# Fitting a nanobody to a helical phasin-domain protein, one change at a time

The surface in question is mostly helix, a patch where small and greasy side chains sit among charged ones. The target is a phasin domain-containing protein from Bradyrhizobium, and the binder covering it is a nanobody, a single antibody domain that makes contact mainly through three loops, CDR1 to CDR3.

Target sequence: MTMQMSRRGKEYLETAQSLLRAARTMTDIVVATRLEMLANDYQRRAEKASSVDAARSSARSAGTRYESYP

Starting nanobody: QVQLVESGGGSVQAGGSLRLSCAASGSISSFAVMGWFRQAPGKEREGVAALVIGEGIAYYANSVKGRFTVSLDNAKNTVYLQMNSLKPEDTALYYCAAILPSRRSSFSPGGVDYWGQGTQVTVSA

Predicted structure:
């Protein structure tokens, strides 16, 4: 059984990625850091959503982690 | 309970360098952000450098970009602030800060969960 991320988990990760891209364009440390913290919150939500789905389907959540930055 | 202990402050001539350290008594992995604030006499405490834990990306106040670098040594649970090309306006009490993950967290004085006691940096002309 191959691990798959849930639809809701995928939406949360897409939101996290969008927020991180926005953070990287910001010149204001407060705004940039705020966007980073929100992105981390969405990543945690994605992990939680995939963990619930994994319990139902015996799937793993390995694919729910946010993509690393440099 | 996490304790943050700063060190490395001192007096230096303009153009000089200093390296601040902030040792954390607990695991850094539980924080969303660690970083540095500063407060000059008669001014409000302001954010200087923020390090996003885990991702390792850093953000800086415009006044210090290109001169200051924040970094982390995970093995020592220690965050550093390398300050180069120091100017008299950098004179301030520098505080280490740690912020827990939260929807309401921000890199502002009100959003910080743990503060160090501060270390003085004095830059003379």
């Amino acid at each position: 059984m191959t691990m798959q991320m849930s639809r809701r988990g995928k939406e949360y990760l897409e939101t996290a990625q969008s927020l991180l891209r926005a953070a990287r364009t910001m010149t204001d440390i407060v705004v940039a850091t705020r966007l980073e913290m929100l992105a981390n919150d969405y990543q945690r939500r994605a992990e939680k959503a995939s963990s619930v789905d994994a319990a139902r389907s015996s799937a793993r959540s390995a694919g729910t982690r946010y993509e690393s930055y440099p | 309970q996490v304790q943050l202990v700063e060190s490395g402050g001192g007096s230096v001539q303009a153009g000089g360098s200093l390296r601040l350290s902030c040792a954390a008594s607990g695991s850094i992995s539980s924080f969303a952000v660690m970083g540095w604030f500063r407060q000059a006499p008669g001014k409000e405490r302001e954010g200087v450098a923020a390090l996003v834990i885990g991702e390792g990306i850093a953000y800086y106040a415009n006044s210090v970009k290109g001169r200051f670098t924040v970094s982390l040594d995970n093995a020592k649970n220690t965050v550093y602030l390398q300050m180069n090309s120091l100017k008299p306006e950098d004179t301030a009490l520098y505080y280490c800060a740690a912020i827990l993950p939260s929807r309401r967290s921000s890199f502002s004085p009100g959003g910080v969960d743990y503060w160090g006691q501060g270390t003085q940096v004095t830059v003379s002309a």

Residues are numbered sequentially along each chain, so the numbers may differ from standard antibody schemes. On the target, A23, R24, I29, A32, T33, E36 and M37 form the core of the patch. On the binder, V33 in CDR1 rests against T33 and M37. In CDR2, A50 meets I29, V52 meets E36, I57 meets R24, and Y59 reaches several residues, hydrogen bonding to R24 and E36. In CDR3, I99 touches M37, F107 covers I29 and T33, and R103 forms a salt bridge with D41.

Structures and binding effects alike are computed, best read as reasonable guesses from a prediction model rather than measurements.

Each candidate below is compared with the incumbent, the best design so far. Its changes are kept only if it is predicted to do better.

1. The first candidate combined V52D and F107N. In the starting design, V52 in CDR2 lay against the target's E36, while F107 in CDR3 covered I29 and T33. Scored V52D + F107N. Verdict: a large predicted loss, so the starting design remained the incumbent. The model reached no trustworthy placement, leaving the new contacts unknown. Both changes put polar groups where greasy ones had been, a likely cost, but their effects can't be separated.

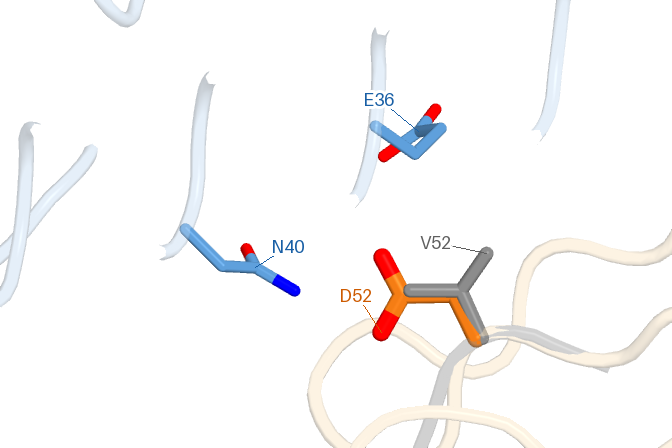
Close-up of V52D near the target's E36 and N40, with the old side chain in gray, the new one in orange and target residues in blue; the variant is laid onto the earlier pose. The close-ups each come from a single predicted structure, whose polar contacts are dashed; the discussion ignores those that don't recur across predictions.

2. Next came E55R, in CDR2. The original E55 made only slight contact with the target's Q43. Our model suggests that E55R enhances recognition of the target, a plain gain, and the change was carried forward. R55 was modelled against L20, in a salt bridge with E36, and hydrogen bonding to E36's backbone, N40 and Q43. Y59 lost its hydrogen bond to R24. The likely reason is charge: a basic side chain suits acidic E36 better than an acidic one.

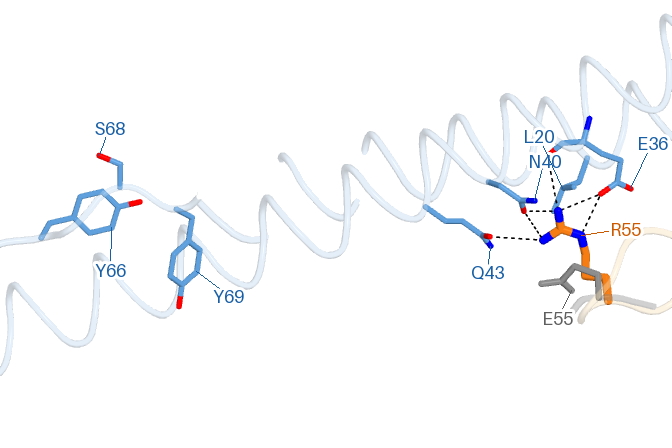
Close-up of E55R, with the target's L20, E36, N40 and Q43 among the residues drawn.

3. This candidate paired V33I in CDR1 with P101R in CDR3. V33 rested on the target's T33 and M37; P101 only grazed R44. If the binder undergoes V33I + P101R, its complex with the target is predicted to form more readily. That was a plain gain, and both changes joined the incumbent. I33 kept the same two contacts, and R101 hydrogen bonded to N40 through its backbone. S106 now met V30 and R34, though R55 lost its bonds to N40 and Q43. Isoleucine's slightly larger greasy surface may help, but the pair shares the credit.

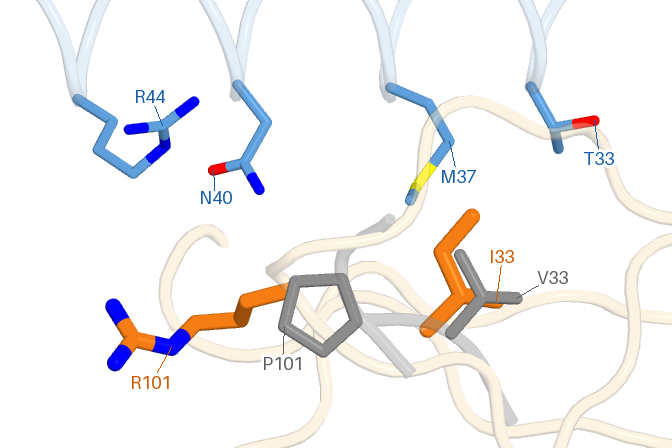
Close-up of V33I and P101R, with the target's T33, M37, N40 and R44.

4. Three changes arrived together: R55L, S106R and V112I. R55 held its salt bridge with the target's E36 and lay against L20, with R24's like charge nearby. S106 touched V30 and R34, and V112 had no steady contact. For R55L + S106R + V112I, predicted binding to the target is much lower, and the incumbent stood. No dependable pose emerged. Leucine cannot form the salt bridge, which may explain part of the loss, but the other changes could also have contributed.

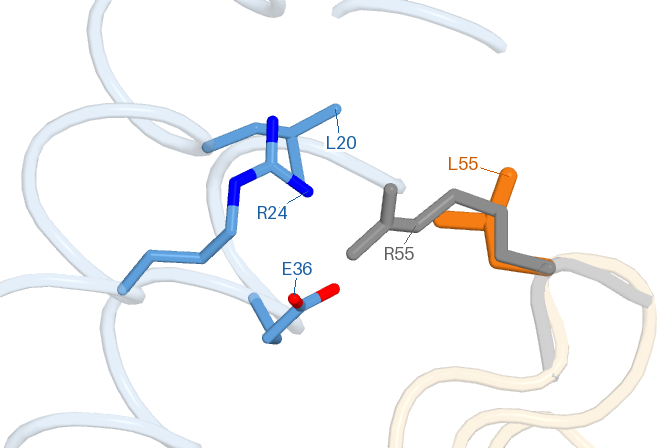
Close-up of R55L laid onto the earlier pose, with the target's L20, R24 and E36.

5. Here I33M, R101S and R104L were combined. I33 sat on the target's T33 and M37, R101 made its backbone bond to N40, and R104 lay near the like-charged R45. Annotation for the binder: I33M + R101S + R104L makes it bind the target no differently, by prediction, so the incumbent was kept. M33 added contact with E36, S101's backbone bonded to R44 instead, and L104 settled on R34, M37 and L38. A50 lost I29 and S106 lost V30, so gains and losses may have roughly cancelled.

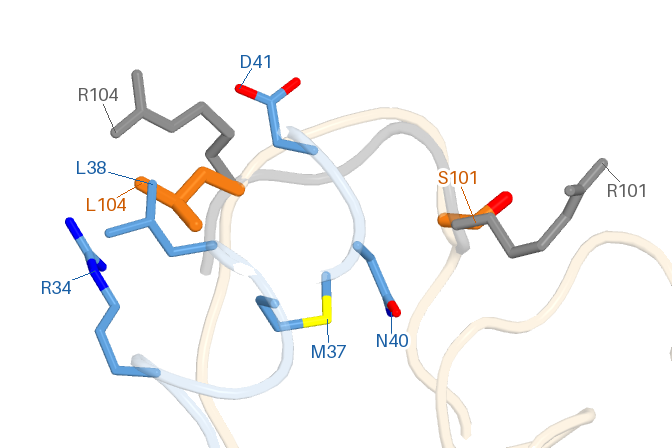
Close-up of R104L and R101S, with the target's R34, M37, L38, N40 and D41.

6. R55D and S105Y were tried together. R55 still paired with the target's E36, and S105 skimmed T33, R34 and M37. R55D + S105Y appears strongly detrimental to binding in the model, and neither change was kept. The complex had no reliable pose. Aspartate would bring a negative charge towards acidic E36, a probable source of repulsion, though the bulkier tyrosine may also have played a part.

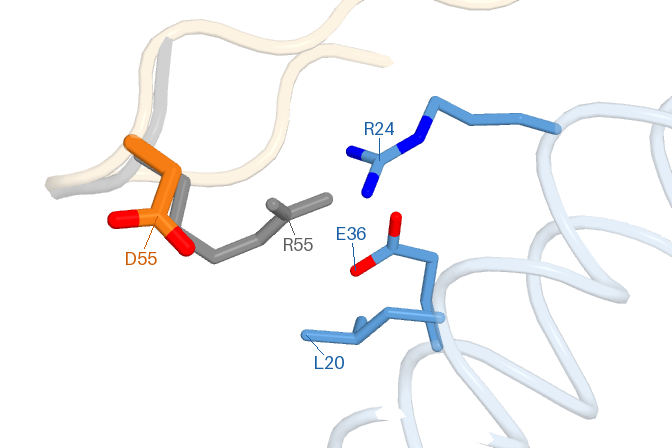
Close-up of R55D laid onto the earlier pose, with the target's L20, R24 and E36.

7. R104G was tested alone. R104 in CDR3 had only one notable neighbor, the target's like-charged R45. Scored R104G. Verdict: a plain predicted loss, leaving the incumbent in place. G104 gained a backbone hydrogen bond to R34 and moved away from the like charge, so the contacts alone don't explain the result. Perhaps losing the whole side chain left too little surface here.

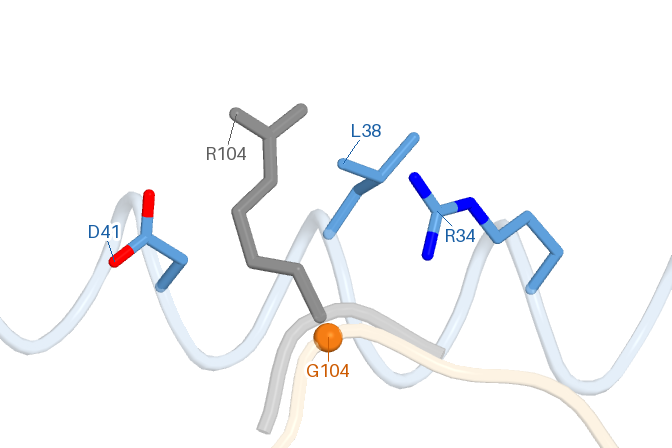
Close-up of R104G, with the target's R34, L38 and D41.

8. F107L was another single change. F107 in CDR3 covered the target's I29 and T33, and its backbone bonded to T33. Our model suggests that F107L severely hinders recognition of the target, so phenylalanine stayed. L107 kept every one of those contacts, while A50 nearby lost its hold on I29. Leucine is smaller and has no aromatic ring, which may matter here, although the contacts account for little of so large a drop.

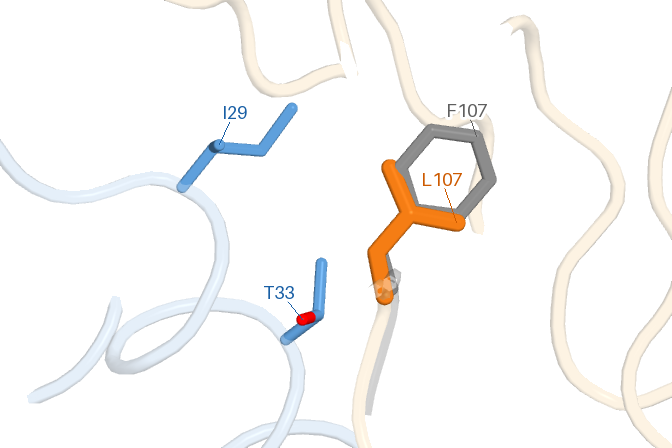
Close-up of F107L, with the target's I29 and T33.

9. R103T and S106L came as a pair. R103 only brushed the target's M37, while S106 sat on V30 and R34. If the binder undergoes R103T + S106L, its complex with the target is predicted to form far less readily, and the incumbent held. T103 just grazed R44, L106 had no steady contact, and F107 lost its backbone bond to T33. The larger leucine may have fitted poorly where serine had been, but the two changes weren't separated.

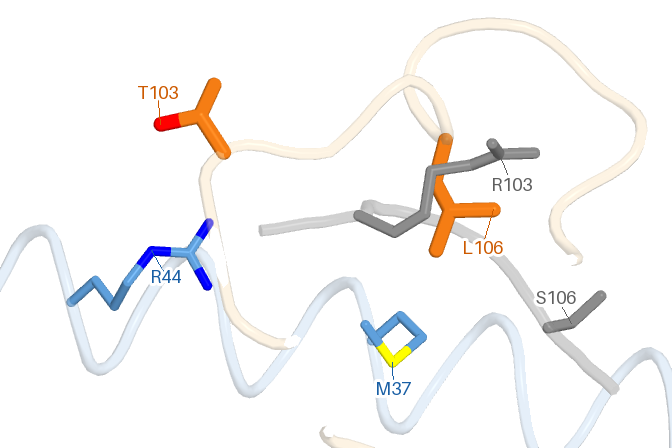
Close-up of S106L and R103T, with the old binder laid onto the new pose and the target's M37 and R44 drawn.

10. This candidate carried Y59W, R101S and S108M. Y59 lay against the target's A23, A32 and E36, with a hydrogen bond to E36; R101's backbone bonded to N40; S108 touched V30. For Y59W + R101S + S108M, predicted binding to the target is much lower, so all three were dropped. The model found no convincing pose. Tryptophan lacks tyrosine's hydroxyl and is bulkier, a possible problem, but the blame can't be assigned.

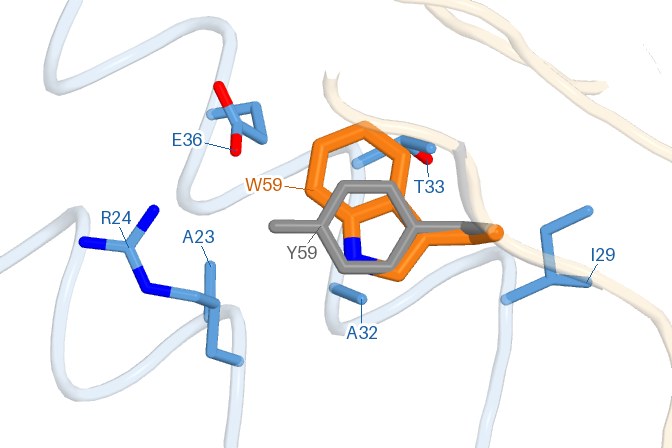
Close-up of Y59W laid onto the earlier pose, with the target's A23, R24, I29, A32, T33 and E36.

11. A50T joined R101G. A50 in CDR2 sat on the target's I29, and R101 made its backbone bond to N40. Annotation for the binder: A50T + R101G makes it bind the target much worse, by prediction, and the incumbent was unchanged. The binder took up a different pose, with T50 against T33 and M37 and G101 without steady contact. Threonine's extra size and polarity may not suit the spot, though glycine's flexibility could equally be involved.

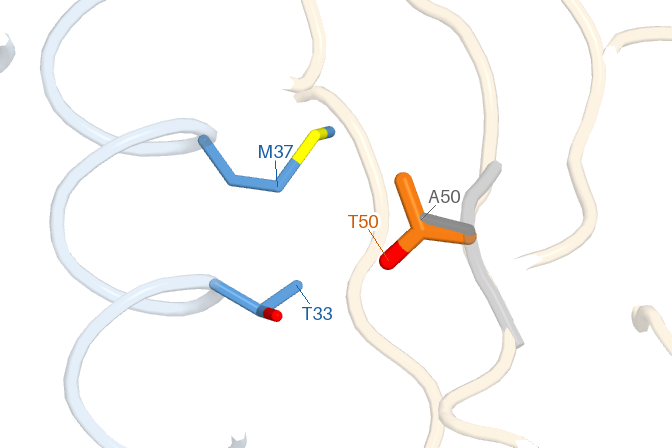
Close-up of A50T, with the old binder laid onto the new pose and the target's T33 and M37 drawn.

12. S108R was tested alone. S108 in CDR3 rested on the target's V30. S108R appears inconsequential for binding in the model, and serine was retained. R108 barely met V30, so that contact probably contributes little. Arginine's long side chain may simply point into solvent.

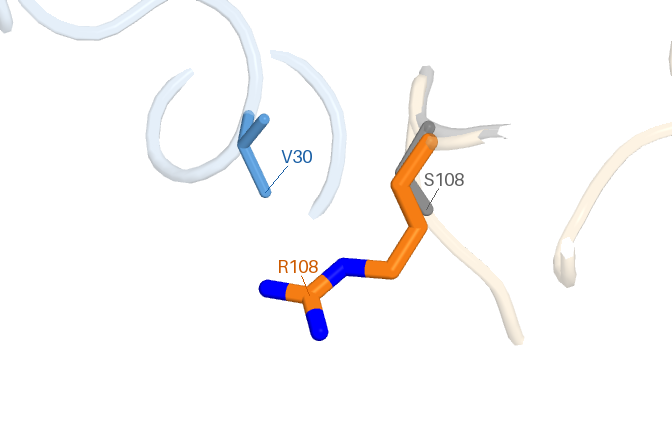
Close-up of S108R, with the target's V30.

13. A50Y, R101K and F107Y were combined. A50 touched the target's I29, R101's backbone bonded to N40, and F107 covered I29 and T33 while its backbone bonded to T33. Scored A50Y + R101K + F107Y. Verdict: a large predicted loss; the incumbent remained. No pose could be trusted. Tyrosine is far larger than alanine, so crowding at position 50 is plausible, but the three changes remain tangled.

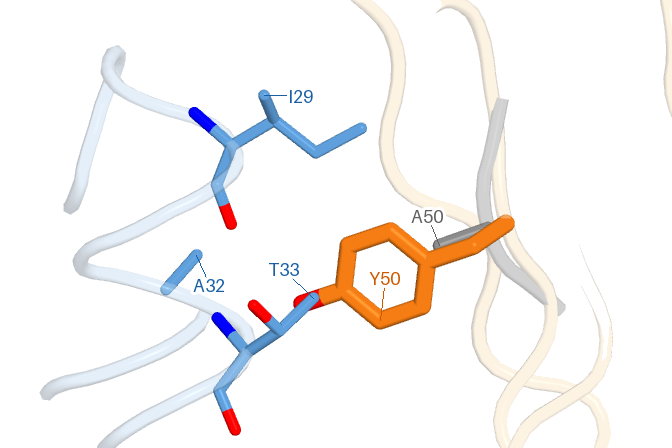
Close-up of A50Y laid onto the earlier pose, with the target's I29, A32 and T33.

14. Y59V, R101A and F107Y followed. Y59 lay against the target's A23, A32 and E36 and hydrogen bonded to E36. R101 and F107 held the contacts just described. Our model suggests that Y59V + R101A + F107Y severely hinders recognition of the target, so none was adopted. Again the placement was unreliable. Valine has neither tyrosine's ring nor its hydroxyl, a likely handicap beside E36, though not an isolated one.

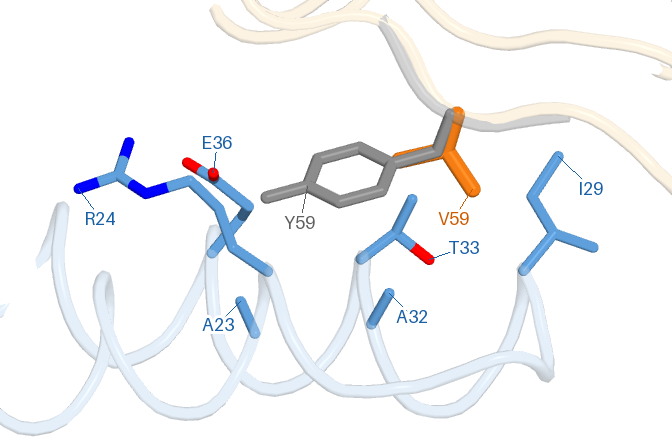
Close-up of Y59V laid onto the earlier pose, with the target's A23, R24, I29, A32, T33 and E36.

15. I57A, R101Q and R104L came together. I57 in CDR2 sat on the target's R24, R101's backbone bonded to N40, and R104 lay near R45. If the binder undergoes I57A + R101Q + R104L, its complex with the target is predicted to form more readily. The gain was plain, and all three changes entered the incumbent. L104 now covered R34, M37 and L38, and R55 regained its bonds to N40 and Q43. A57 and Q101 made only slight contact, while I99 lost M37 and S106 lost V30. Leucine's greasy contacts may help, but the gain belongs to the set.

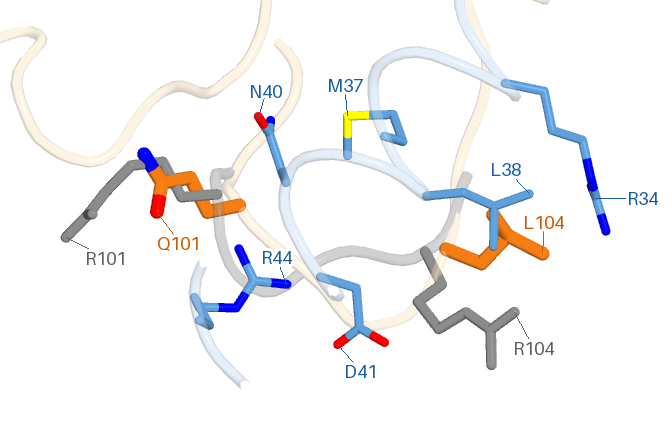
Close-up of R104L and R101Q, with the target's R34, M37, L38, N40, D41 and R44.

16. A50Y returned, this time with R55L. A50 sat on the target's I29; R55 touched L20, paired with E36, and hydrogen bonded to N40, Q43 and E36's backbone. For A50Y + R55L, predicted binding to the target is much lower, and the incumbent stayed. The model gave no dependable pose. Leucine can make none of arginine's polar contacts, and tyrosine adds bulk; either could be responsible.

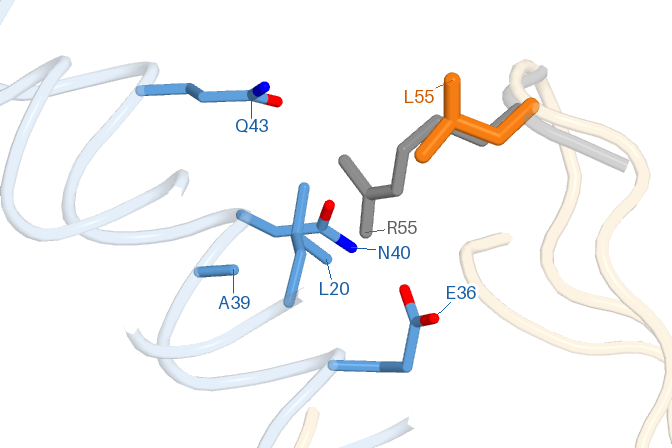
Close-up of R55L laid onto the earlier pose, with the target's L20, E36, A39, N40 and Q43.

17. L100I was a single change in CDR3, where L100 only skimmed the target's M37. Annotation for the binder: L100I makes it bind the target no differently, by prediction, so leucine was kept. I100 made the same slight contact. The two side chains are similar in size and greasiness, which fits the result.

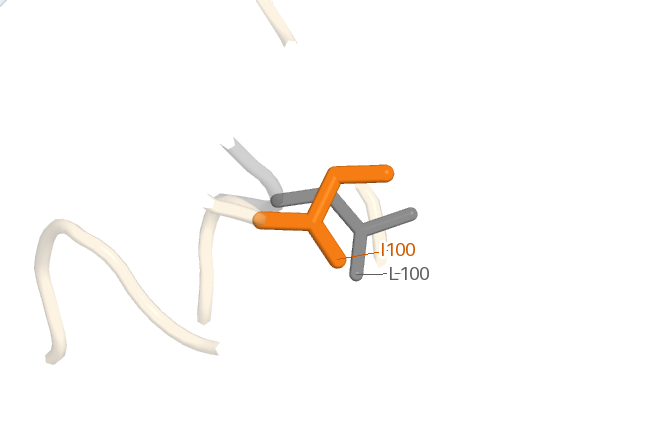
Close-up of L100I, where no target residue is near enough to be drawn.

18. I33N, S102R and S106F were joined. I33 rested on the target's T33 and M37, S106 touched R34, and S102 had no steady contact. I33N + S102R + S106F appears strongly detrimental to binding in the model, and the incumbent survived. No reliable pose was found. Polar asparagine is a poor match for isoleucine's greasy role, though the bulky phenylalanine may also have interfered.

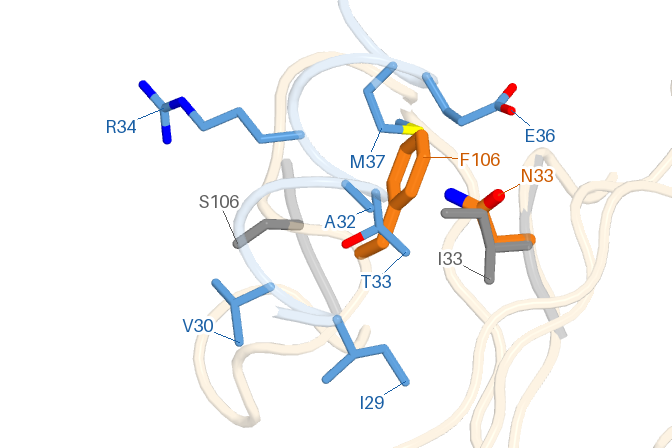
Close-up of S106F and I33N laid onto the earlier pose, with the target's T33, R34 and M37 among the residues drawn.

19. Finally, A32F, V52K and R103K were combined. A32 in CDR1 touched the target's M37, V52 lay against E36, and R103 had no steady contact. Scored A32F + V52K + R103K. Verdict: a large predicted loss, with nothing carried forward. F32 gained E36 and N40, and K52 still met E36, but I33 lost M37 and R55 lost N40 and Q43. The bulkier phenylalanine may have disturbed its neighbors, though no single change can be blamed.

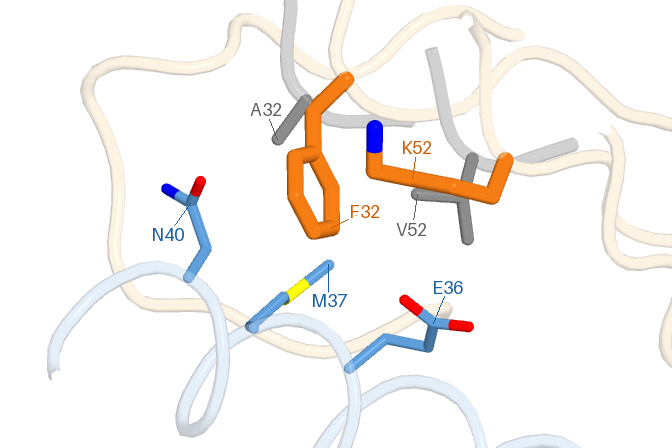
Close-up of A32F and V52K, with the target's E36, M37 and N40.

The overall best design is therefore the candidate from paragraph 15. Relative to the start it carries V33I, E55R, I57A, P101Q and R104L. It is predicted to bind far better than the starting nanobody, with moderate confidence in the modelled interface.

Final nanobody: QVQLVESGGGSVQAGGSLRLSCAASGSISSFAIMGWFRQAPGKEREGVAALVIGRGAAYYANSVKGRFTVSLDNAKNTVYLQMNSLKPEDTALYYCAAILQSRLSSFSPGGVDYWGQGTQVTVSA

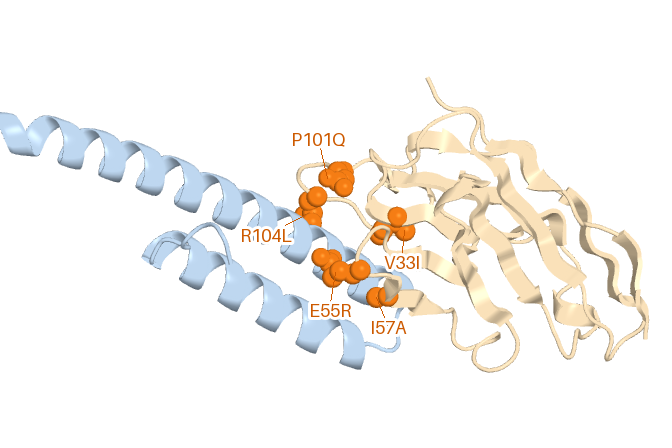
The whole final complex, with the target in pale blue, the binder in pale orange and the side chains that differ from the start as orange spheres.

What does this target want from a binder? The predictions favor a basic residue at position 55, facing the target's E36. E55R helped on its own, while leucine and aspartate appeared only in candidates that lost heavily, always with other changes. They also favor phenylalanine at 107, over I29 and T33: leucine alone was costly, and asparagine and tyrosine fared no better in combinations.

Other preferences are less certain because changes came together. Tyrosine at 59 combines broad contact with a hydrogen bond to E36, and neither tryptophan nor valine replaced it successfully. Position 33 seems to want a greasy side chain against T33 and M37; isoleucine came with a gain, methionine with no change and asparagine with a loss. Valine at 52 is the safer choice, since candidates with aspartate or lysine there lost. Small residues look preferable at 32, 50 and 106, where every larger replacement came in a losing candidate. At 104, leucine is favored for its reach to R34, M37 and L38, while glycine is best avoided.

Some positions look forgiving. L100I and S108R changed little, and position 101 accepted different residues in candidates that held steady or gained. The predictions favor protecting the contacts around E36, I29, T33 and M37 first, and exploring at the edges.